Client: The target is the RlpA-like protein double-psi beta-barrel domain-containing protein from Gymnopilus junonius.

Target sequence: MHKAIINYLTLVLLLATLSSASALTLRRDGHLVDLESRSVPQAIDARATNARLSFYNGDGKIGSCGVPVSNTGFTVALNPSQWSNGAHCFQLIIIEYNGKAVQAQITDQCPGCPFNGLALTPGLFQFFAPLSDGVISGSWFTQNGTSI

Starting minibinder: MTEEEKIILVNIFEMILFNYMYEFMTGKISKEEVKEKLENAKKLAKELLEEEEYEFIAKTISHIVKYVDKQ

Consultant: Every structure and binding outcome here comes from computation, not measurement.

Client: Is the binder mutation Ile64Tyr predicted to hurt its grip?

Consultant: Yes, predicted binding weakens sharply. Ile64, in the binder's third helix, rests against target Val67, and with tyrosine no reliable complex emerges. The larger, polar-tipped ring may not fit there.

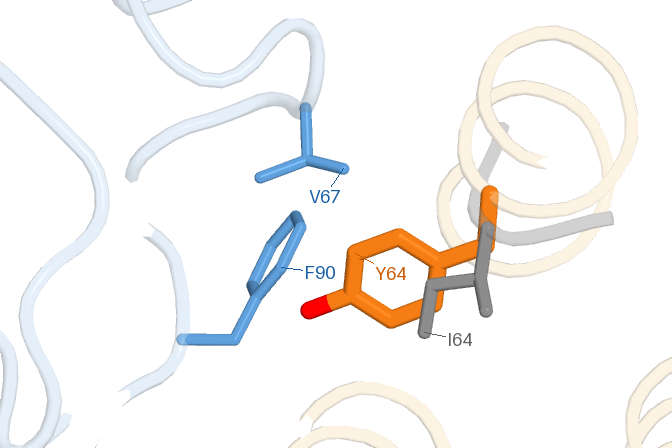
Ile64Tyr near target Val67 and Phe90, with the old side chain gray, the new one orange and target residues blue. Dashes in these pictures mark polar contacts in a single prediction; the text goes by what most predictions agree on, which may be fewer bonds.

Client: Would Phe18Val be worth keeping, going by the predictions?

Consultant: No, predicted binding declines steeply. From the first helix, Phe18 covers target Val67, Thr75, Phe90 and Thr107, and its backbone hydrogen-bonds to Gln105. Valine gives no trustworthy placement, probably because it is too short to fill that largely nonpolar patch.

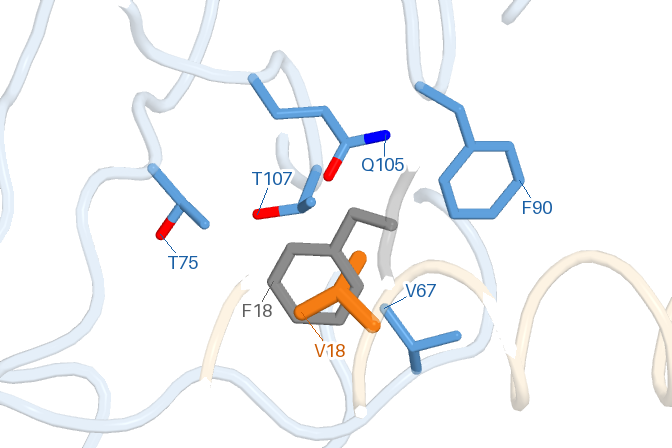
Phe18Val with target Val67, Thr75, Phe90, Gln105 and Thr107.

Client: What is the expected effect of Glu14Asn?

Consultant: Essentially none. Glu14 hydrogen-bonds to target Ser70, while the shorter asparagine finds no lasting partner. The binder resettles, trading some other contacts, so that bond looks dispensable.

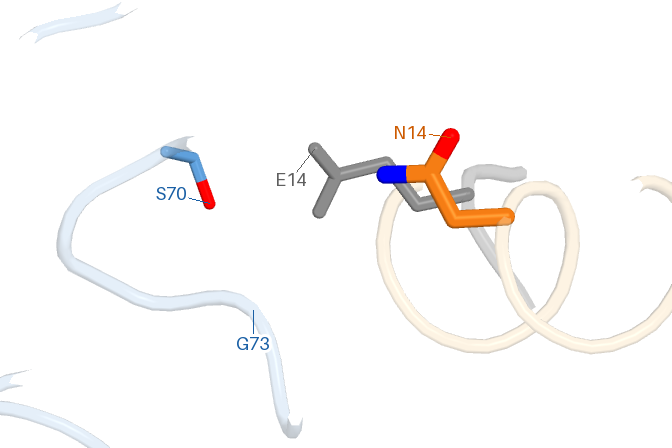
Glu14Asn with target Ser70 and Gly73.

Client: Does His63Gly lose or gain predicted affinity relative to the running best?

Consultant: Neither. His63 lies against target Ile62 and Pro68, whereas glycine only grazes Gly66 and Val67. The binder moves, bringing its Thr60 onto target Val67 and its Ile64 onto Phe90, which may compensate.

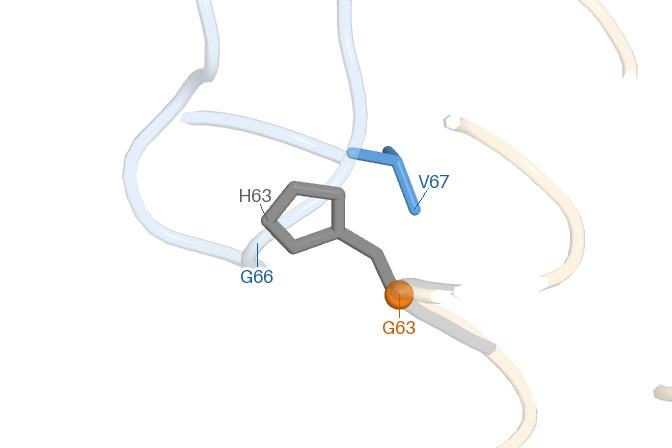
His63Gly with target Gly66 and Val67, the old binder overlaid on the new pose.

Client: Would Leu48Tyr weaken the modelled grip?

Consultant: No, predicted binding holds steady. Leu48, in the second helix, touches target Ile6, and tyrosine extends to Thr10 and Leu14 too. The binder loses contacts with target Ser70 and Cys65, perhaps offsetting that.

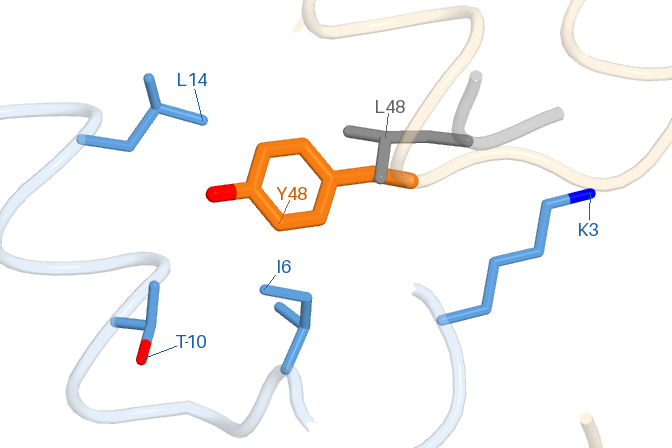
Leu48Tyr with target Lys3, Ile6, Thr10 and Leu14.

Client: Do the predictions make Leu9Tyr worth adopting?

Consultant: Not especially; predicted binding barely changes. Leu9 has no regular partner, and tyrosine reaches target Ile6. Extra contact near the target's N-terminus seems to count for little.

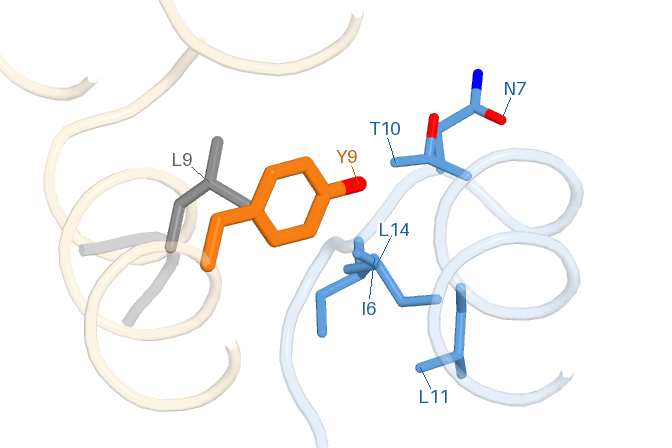
Leu9Tyr with target Ile6, Asn7, Thr10, Leu11 and Leu14.

Client: What should I expect from Asn11Thr/Glu14Thr/Asn19Lys/Ile64Gln?

Consultant: Much weaker predicted binding, with no dependable complex. In the running best, Asn11 hydrogen-bonds to target Thr72, Glu14 bonds to Ser70, Asn19 skims Leu92 and Gln105, and Ile64 meets Val67. Putting polar glutamine against that valine is a plausible culprit, but the mutations cannot be separated.

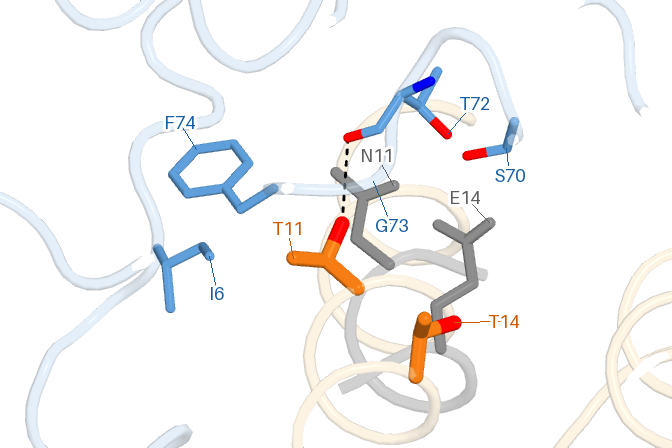
Asn11Thr/Glu14Thr with target Ile6, Ser70, Thr72, Gly73 and Phe74.

Client: Does predicted affinity rise or fall with Leu48Ile?

Consultant: It stays level. Isoleucine branches nearer the backbone and gives up leucine's contact with target Ile6, which again appears unimportant.

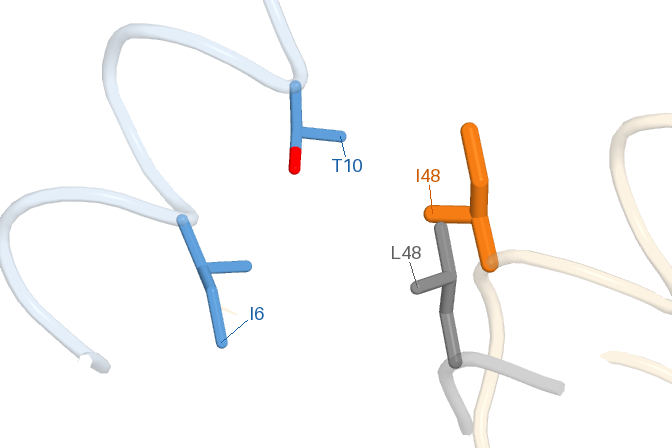
Leu48Ile with target Ile6 and Thr10.

Client: Is Met25Lys expected to hurt the grip?

Consultant: No, it improves predicted binding and becomes the running best. Met25, in the first helix, has no stable target contact. Lysine hydrogen-bonds to the backbone of target Gly86, Ala87 and Cys89 and leans on Phe90. Its charged amine likely suits that loop's carbonyl oxygens, while its carbon chain suits the ring. Binder Tyr22 also gains a hydrogen bond to target Gln91, although the bonds to Ser70 and Gln105 go.

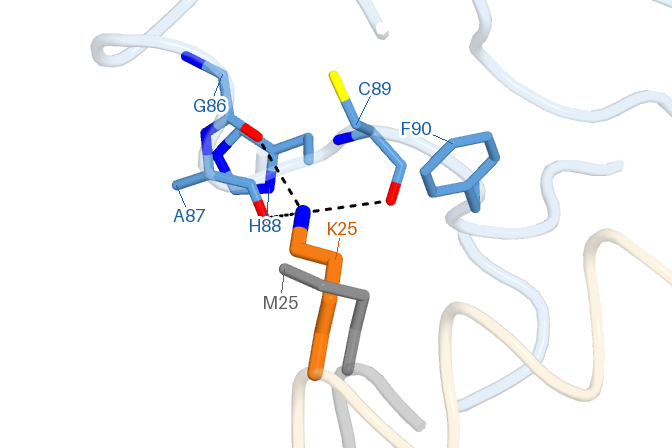
Met25Lys with target Gly86, Ala87, His88, Cys89 and Phe90.

Client: Would Asn11Phe/Phe18Leu/Tyr22Arg/His63Phe be worth adding, as modelled?

Consultant: No, predicted binding declines. Phe11 exchanges a hydrogen bond to target Thr72 for contact with Gly73 and Phe74. Binder Leu18 lets go of Val67 and Thr75, Arg22 leaves Phe90 and Gln91 for Leu92, and Phe63 keeps histidine's partners. The binder shifts, and its Lys25 slips off Phe90. Thinner coverage around that ring may explain the decline, though no single mutation is isolated.

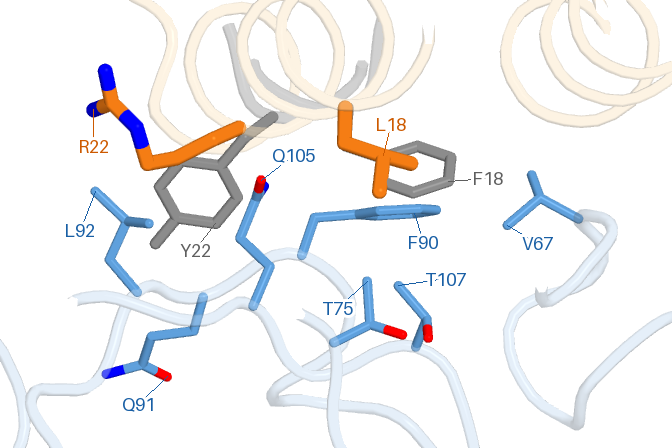
Phe18Leu/Tyr22Arg with target Val67, Thr75, Phe90, Gln91, Leu92, Gln105 and Thr107.

Client: What effect is expected from Ile7Pro/Leu9Tyr/Tyr20Leu/Met21Phe?

Consultant: A large drop in predicted binding. Binder Pro7 still meets target Thr72, Phe21 still meets Phe90 and Tyr9 reaches Ile6, while Leu20 loses tyrosine's hold on target Leu18. The binder repositions, breaking Lys25's bonds to Ala87 and Cys89 and Tyr22's to Gln91. Proline lacks the backbone NH that helices use, so it may distort the first helix, but that is an inference.

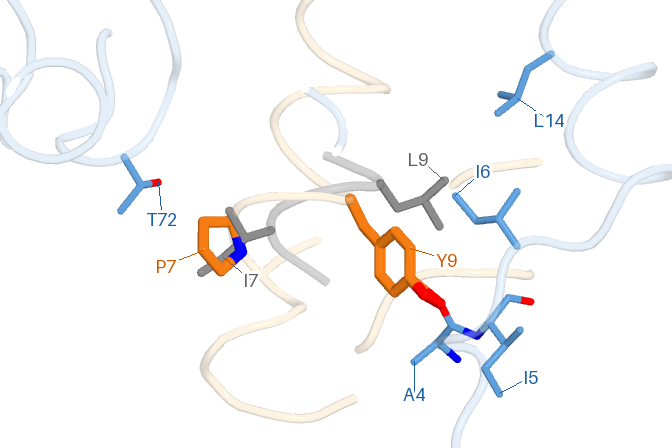
Leu9Tyr/Ile7Pro with target Ala4, Ile5, Ile6, Leu14 and Thr72.

Client: Does His63Asn lose or gain computed affinity?

Consultant: Neither. Asparagine only brushes target Ile62, Gly66 and Pro68, where histidine sits firmly on Ile62 and Pro68. As with glycine, the ring seems optional.

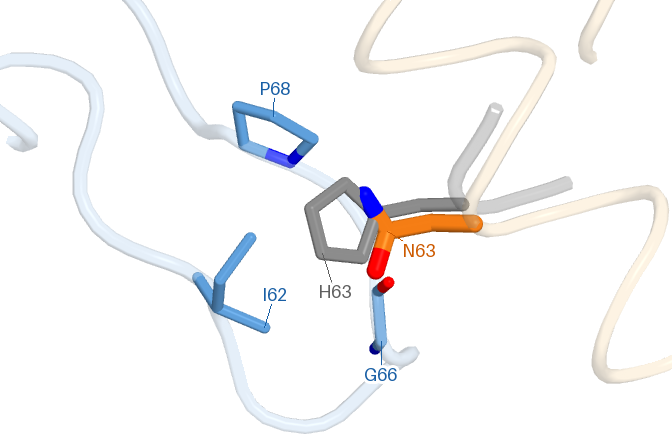
His63Asn with target Ile62, Gly66 and Pro68.

Client: Would Thr60Val loosen the predicted grip?

Consultant: No, it should hold steady. Thr60 touches target Val67 and Pro68, and the similarly shaped valine keeps Pro68. Binder His63 takes over Val67 from Thr60 and Ile64, so the hydroxyl appears unnecessary.

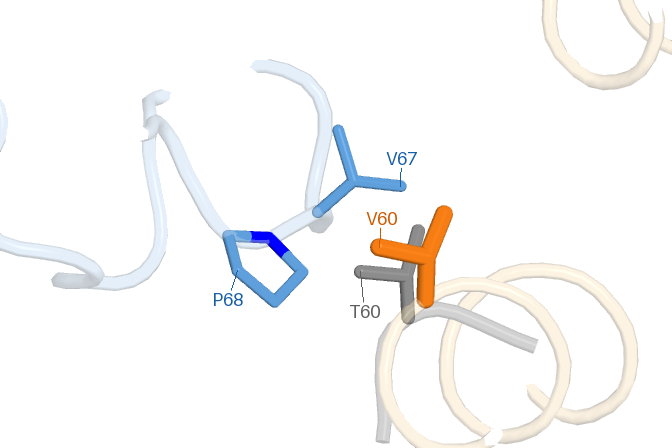
Thr60Val with target Val67 and Pro68.

Client: Do the predictions justify keeping Met15Gln/Lys25Met/Glu36Lys/Ile64Leu?

Consultant: Not especially; predicted binding hardly moves. Methionine at 25 forfeits the hydrogen bonds to the target loop. However, binder Gln15 bonds to the backbone of target Leu32, and Leu64 touches Phe90 as well as Val67. Position 36 stays out of contact. The gains may mask the loss of lysine.

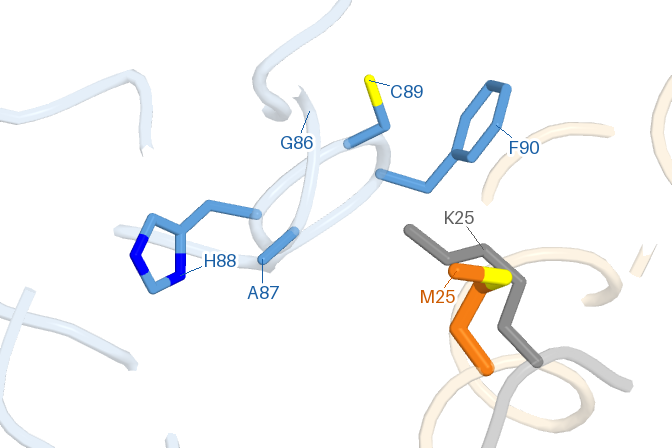
Lys25Met with target Gly86, Ala87, His88, Cys89 and Phe90.

Client: What is the forecast for Glu5Gln/Ile16Gln/Phe18Leu/Leu48Thr?

Consultant: No real change in predicted binding. Binder Leu18 keeps target Phe90, Gln105 and Thr107 but releases Val67 and Thr75. Gln5 and Gln16 have less contact with the target's N-terminal stretch than their predecessors, while Thr48 picks up Asn7 and Thr10. The binder adjusts, forming hydrogen bonds to target Thr72, Asn144 and Gly60. Leucine can therefore serve at 18, at least in this company.

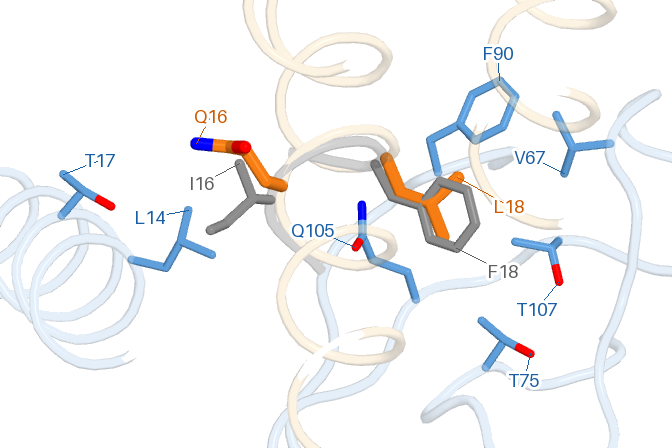
Phe18Leu/Ile16Gln with target Leu14, Thr17, Val67, Thr75, Phe90, Gln105 and Thr107.

Client: Is predicted affinity lost or gained with Tyr20Asp/Tyr22Asn/Leu49Met/His63Asn?

Consultant: Neither. Binder Asp20 loses target Leu18, Asn22 retains only faint contact with Phe90 and Gln91, and Asn63 sits loosely by Ile62 and Pro68. Met49 adds a backbone hydrogen bond to target Lys3. The contacts don't explain why these losses cost so little.

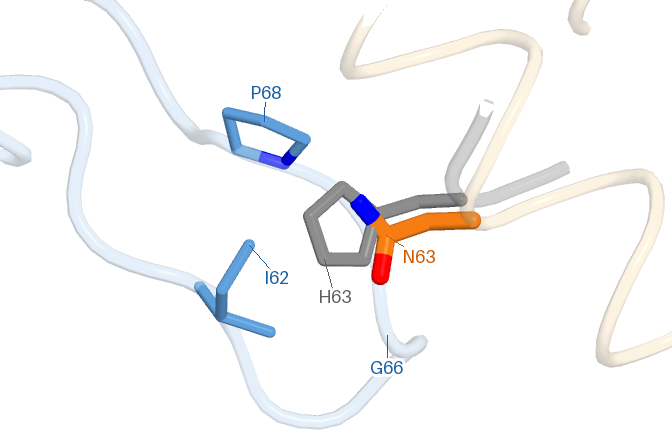
His63Asn with target Ile62, Gly66 and Pro68.

Client: Would Ile8Val/Leu9Pro/Glu14Asp/Ile16Phe hurt the modelled grip?

Consultant: Yes, predicted binding weakens greatly. Binder Val8 and Pro9 make no lasting contact, Asp14 only skims target Ser70, and Phe16 moves from target Leu14 and Leu18 to Leu15, Ala16, Ser19 and Ala23. The binder is displaced, losing Lys25's bond to Gly86 and Tyr22's to Gln91. Proline in the first helix is again a suspect, though not a proven one.

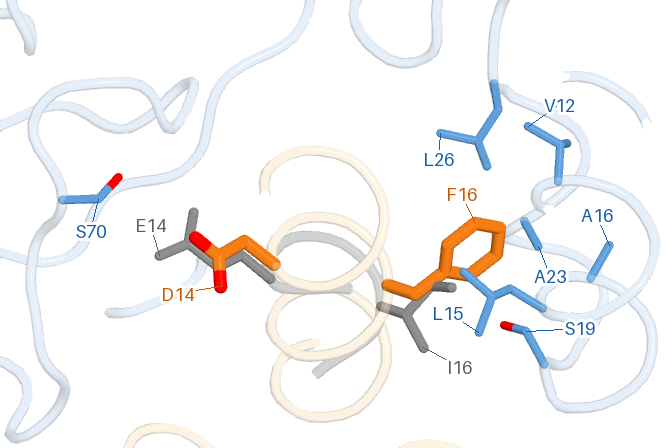
Ile16Phe/Glu14Asp with target Val12, Leu15, Ala16, Ser19, Ala23, Leu26 and Ser70.

Client: Is Glu5Thr worth adopting for predicted binding?

Consultant: Not especially; little changes. Both side chains merely graze target Ile6, so the charge probably matters little here.

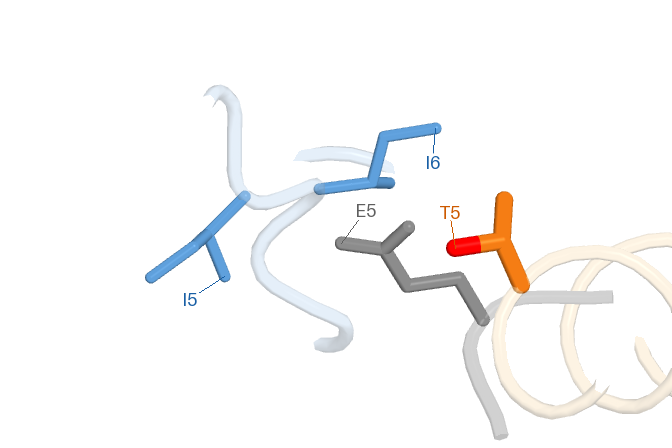
Glu5Thr with target Ile5 and Ile6.

Client: What is the expected effect of Ile12Ala/Met15Phe/Tyr20Asp/Asn40Glu?

Consultant: It is expected to enhance binding, and this design becomes the running best. Met15 only skirts target Gln103 and Gln105, whereas Phe15 settles against Leu92 and hydrogen-bonds to Gln105 through its backbone. Binder Ala12 gives up target Leu14, and Asp20 and Glu40 leave target Leu18. A broad ring on an exposed leucine is the likeliest source of the gain, but no design isolates it.

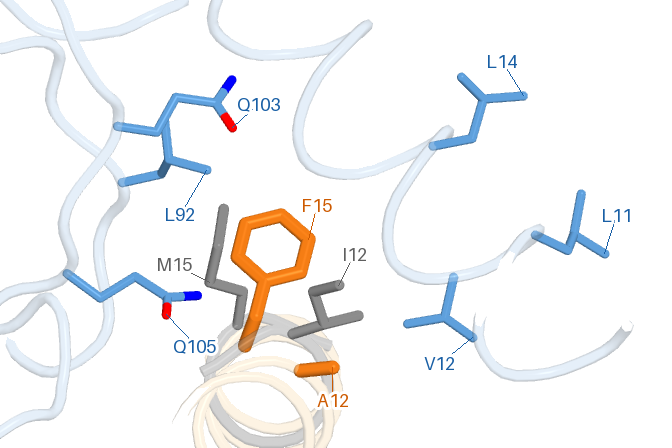
Met15Phe/Ile12Ala with target Leu11, Val12, Leu14, Leu92, Gln103 and Gln105.

Client: Which design is best overall?

Consultant: That one, carrying Ile12Ala/Met15Phe/Tyr20Asp/Met25Lys/Asn40Glu. It is predicted to bind far better than the start, with a confidently modelled interface.

Final sequence: MTEEEKIILVNAFEFILFNDMYEFKTGKISKEEVKEKLEEAKKLAKELLEEEEYEFIAKTISHIVKYVDKQ

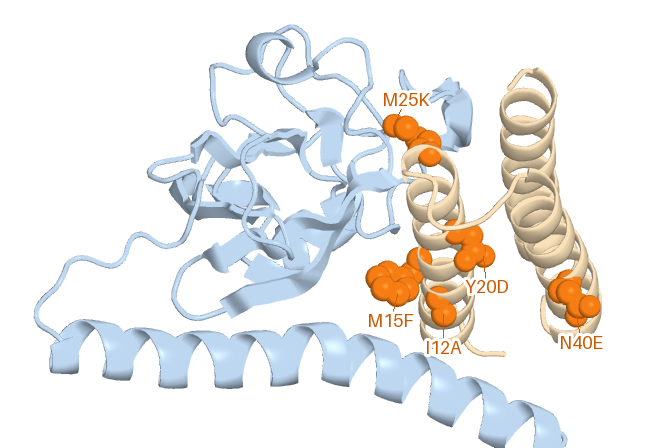
The whole final complex, target pale blue and binder pale orange, with side chains that differ from the start as orange spheres.

Client: What does this target want from a binder?

Consultant: The predictions favor nonpolar coverage around target Val67, Phe90 and Leu92, edged by hydrogen bonds. On the binder's first helix, that means a large hydrophobic residue at 18, preferably phenylalanine, lysine at 25 to reach the backbone of the target's Gly86–Cys89 loop, and probably phenylalanine at 15. Binder Met21 and Tyr22 add contact with Phe90, though Tyr22 seems replaceable, and Ile7 and Asn11 meet Thr72.

On the third helix, they favor an aliphatic residue at 64, isoleucine or perhaps leucine, against target Val67, with binder Phe56, Lys59 and Thr60 around Pro68. Binder positions 5, 14, 48, 60 and 63 accept the single mutations tried, and extra contact with the target's N-terminal stretch brings no clear predicted benefit.

The predictions argue against valine at 18 and tyrosine at 64. Less certainly, since these appear only in combinations, they also argue against glutamine at 64 and proline in the first helix.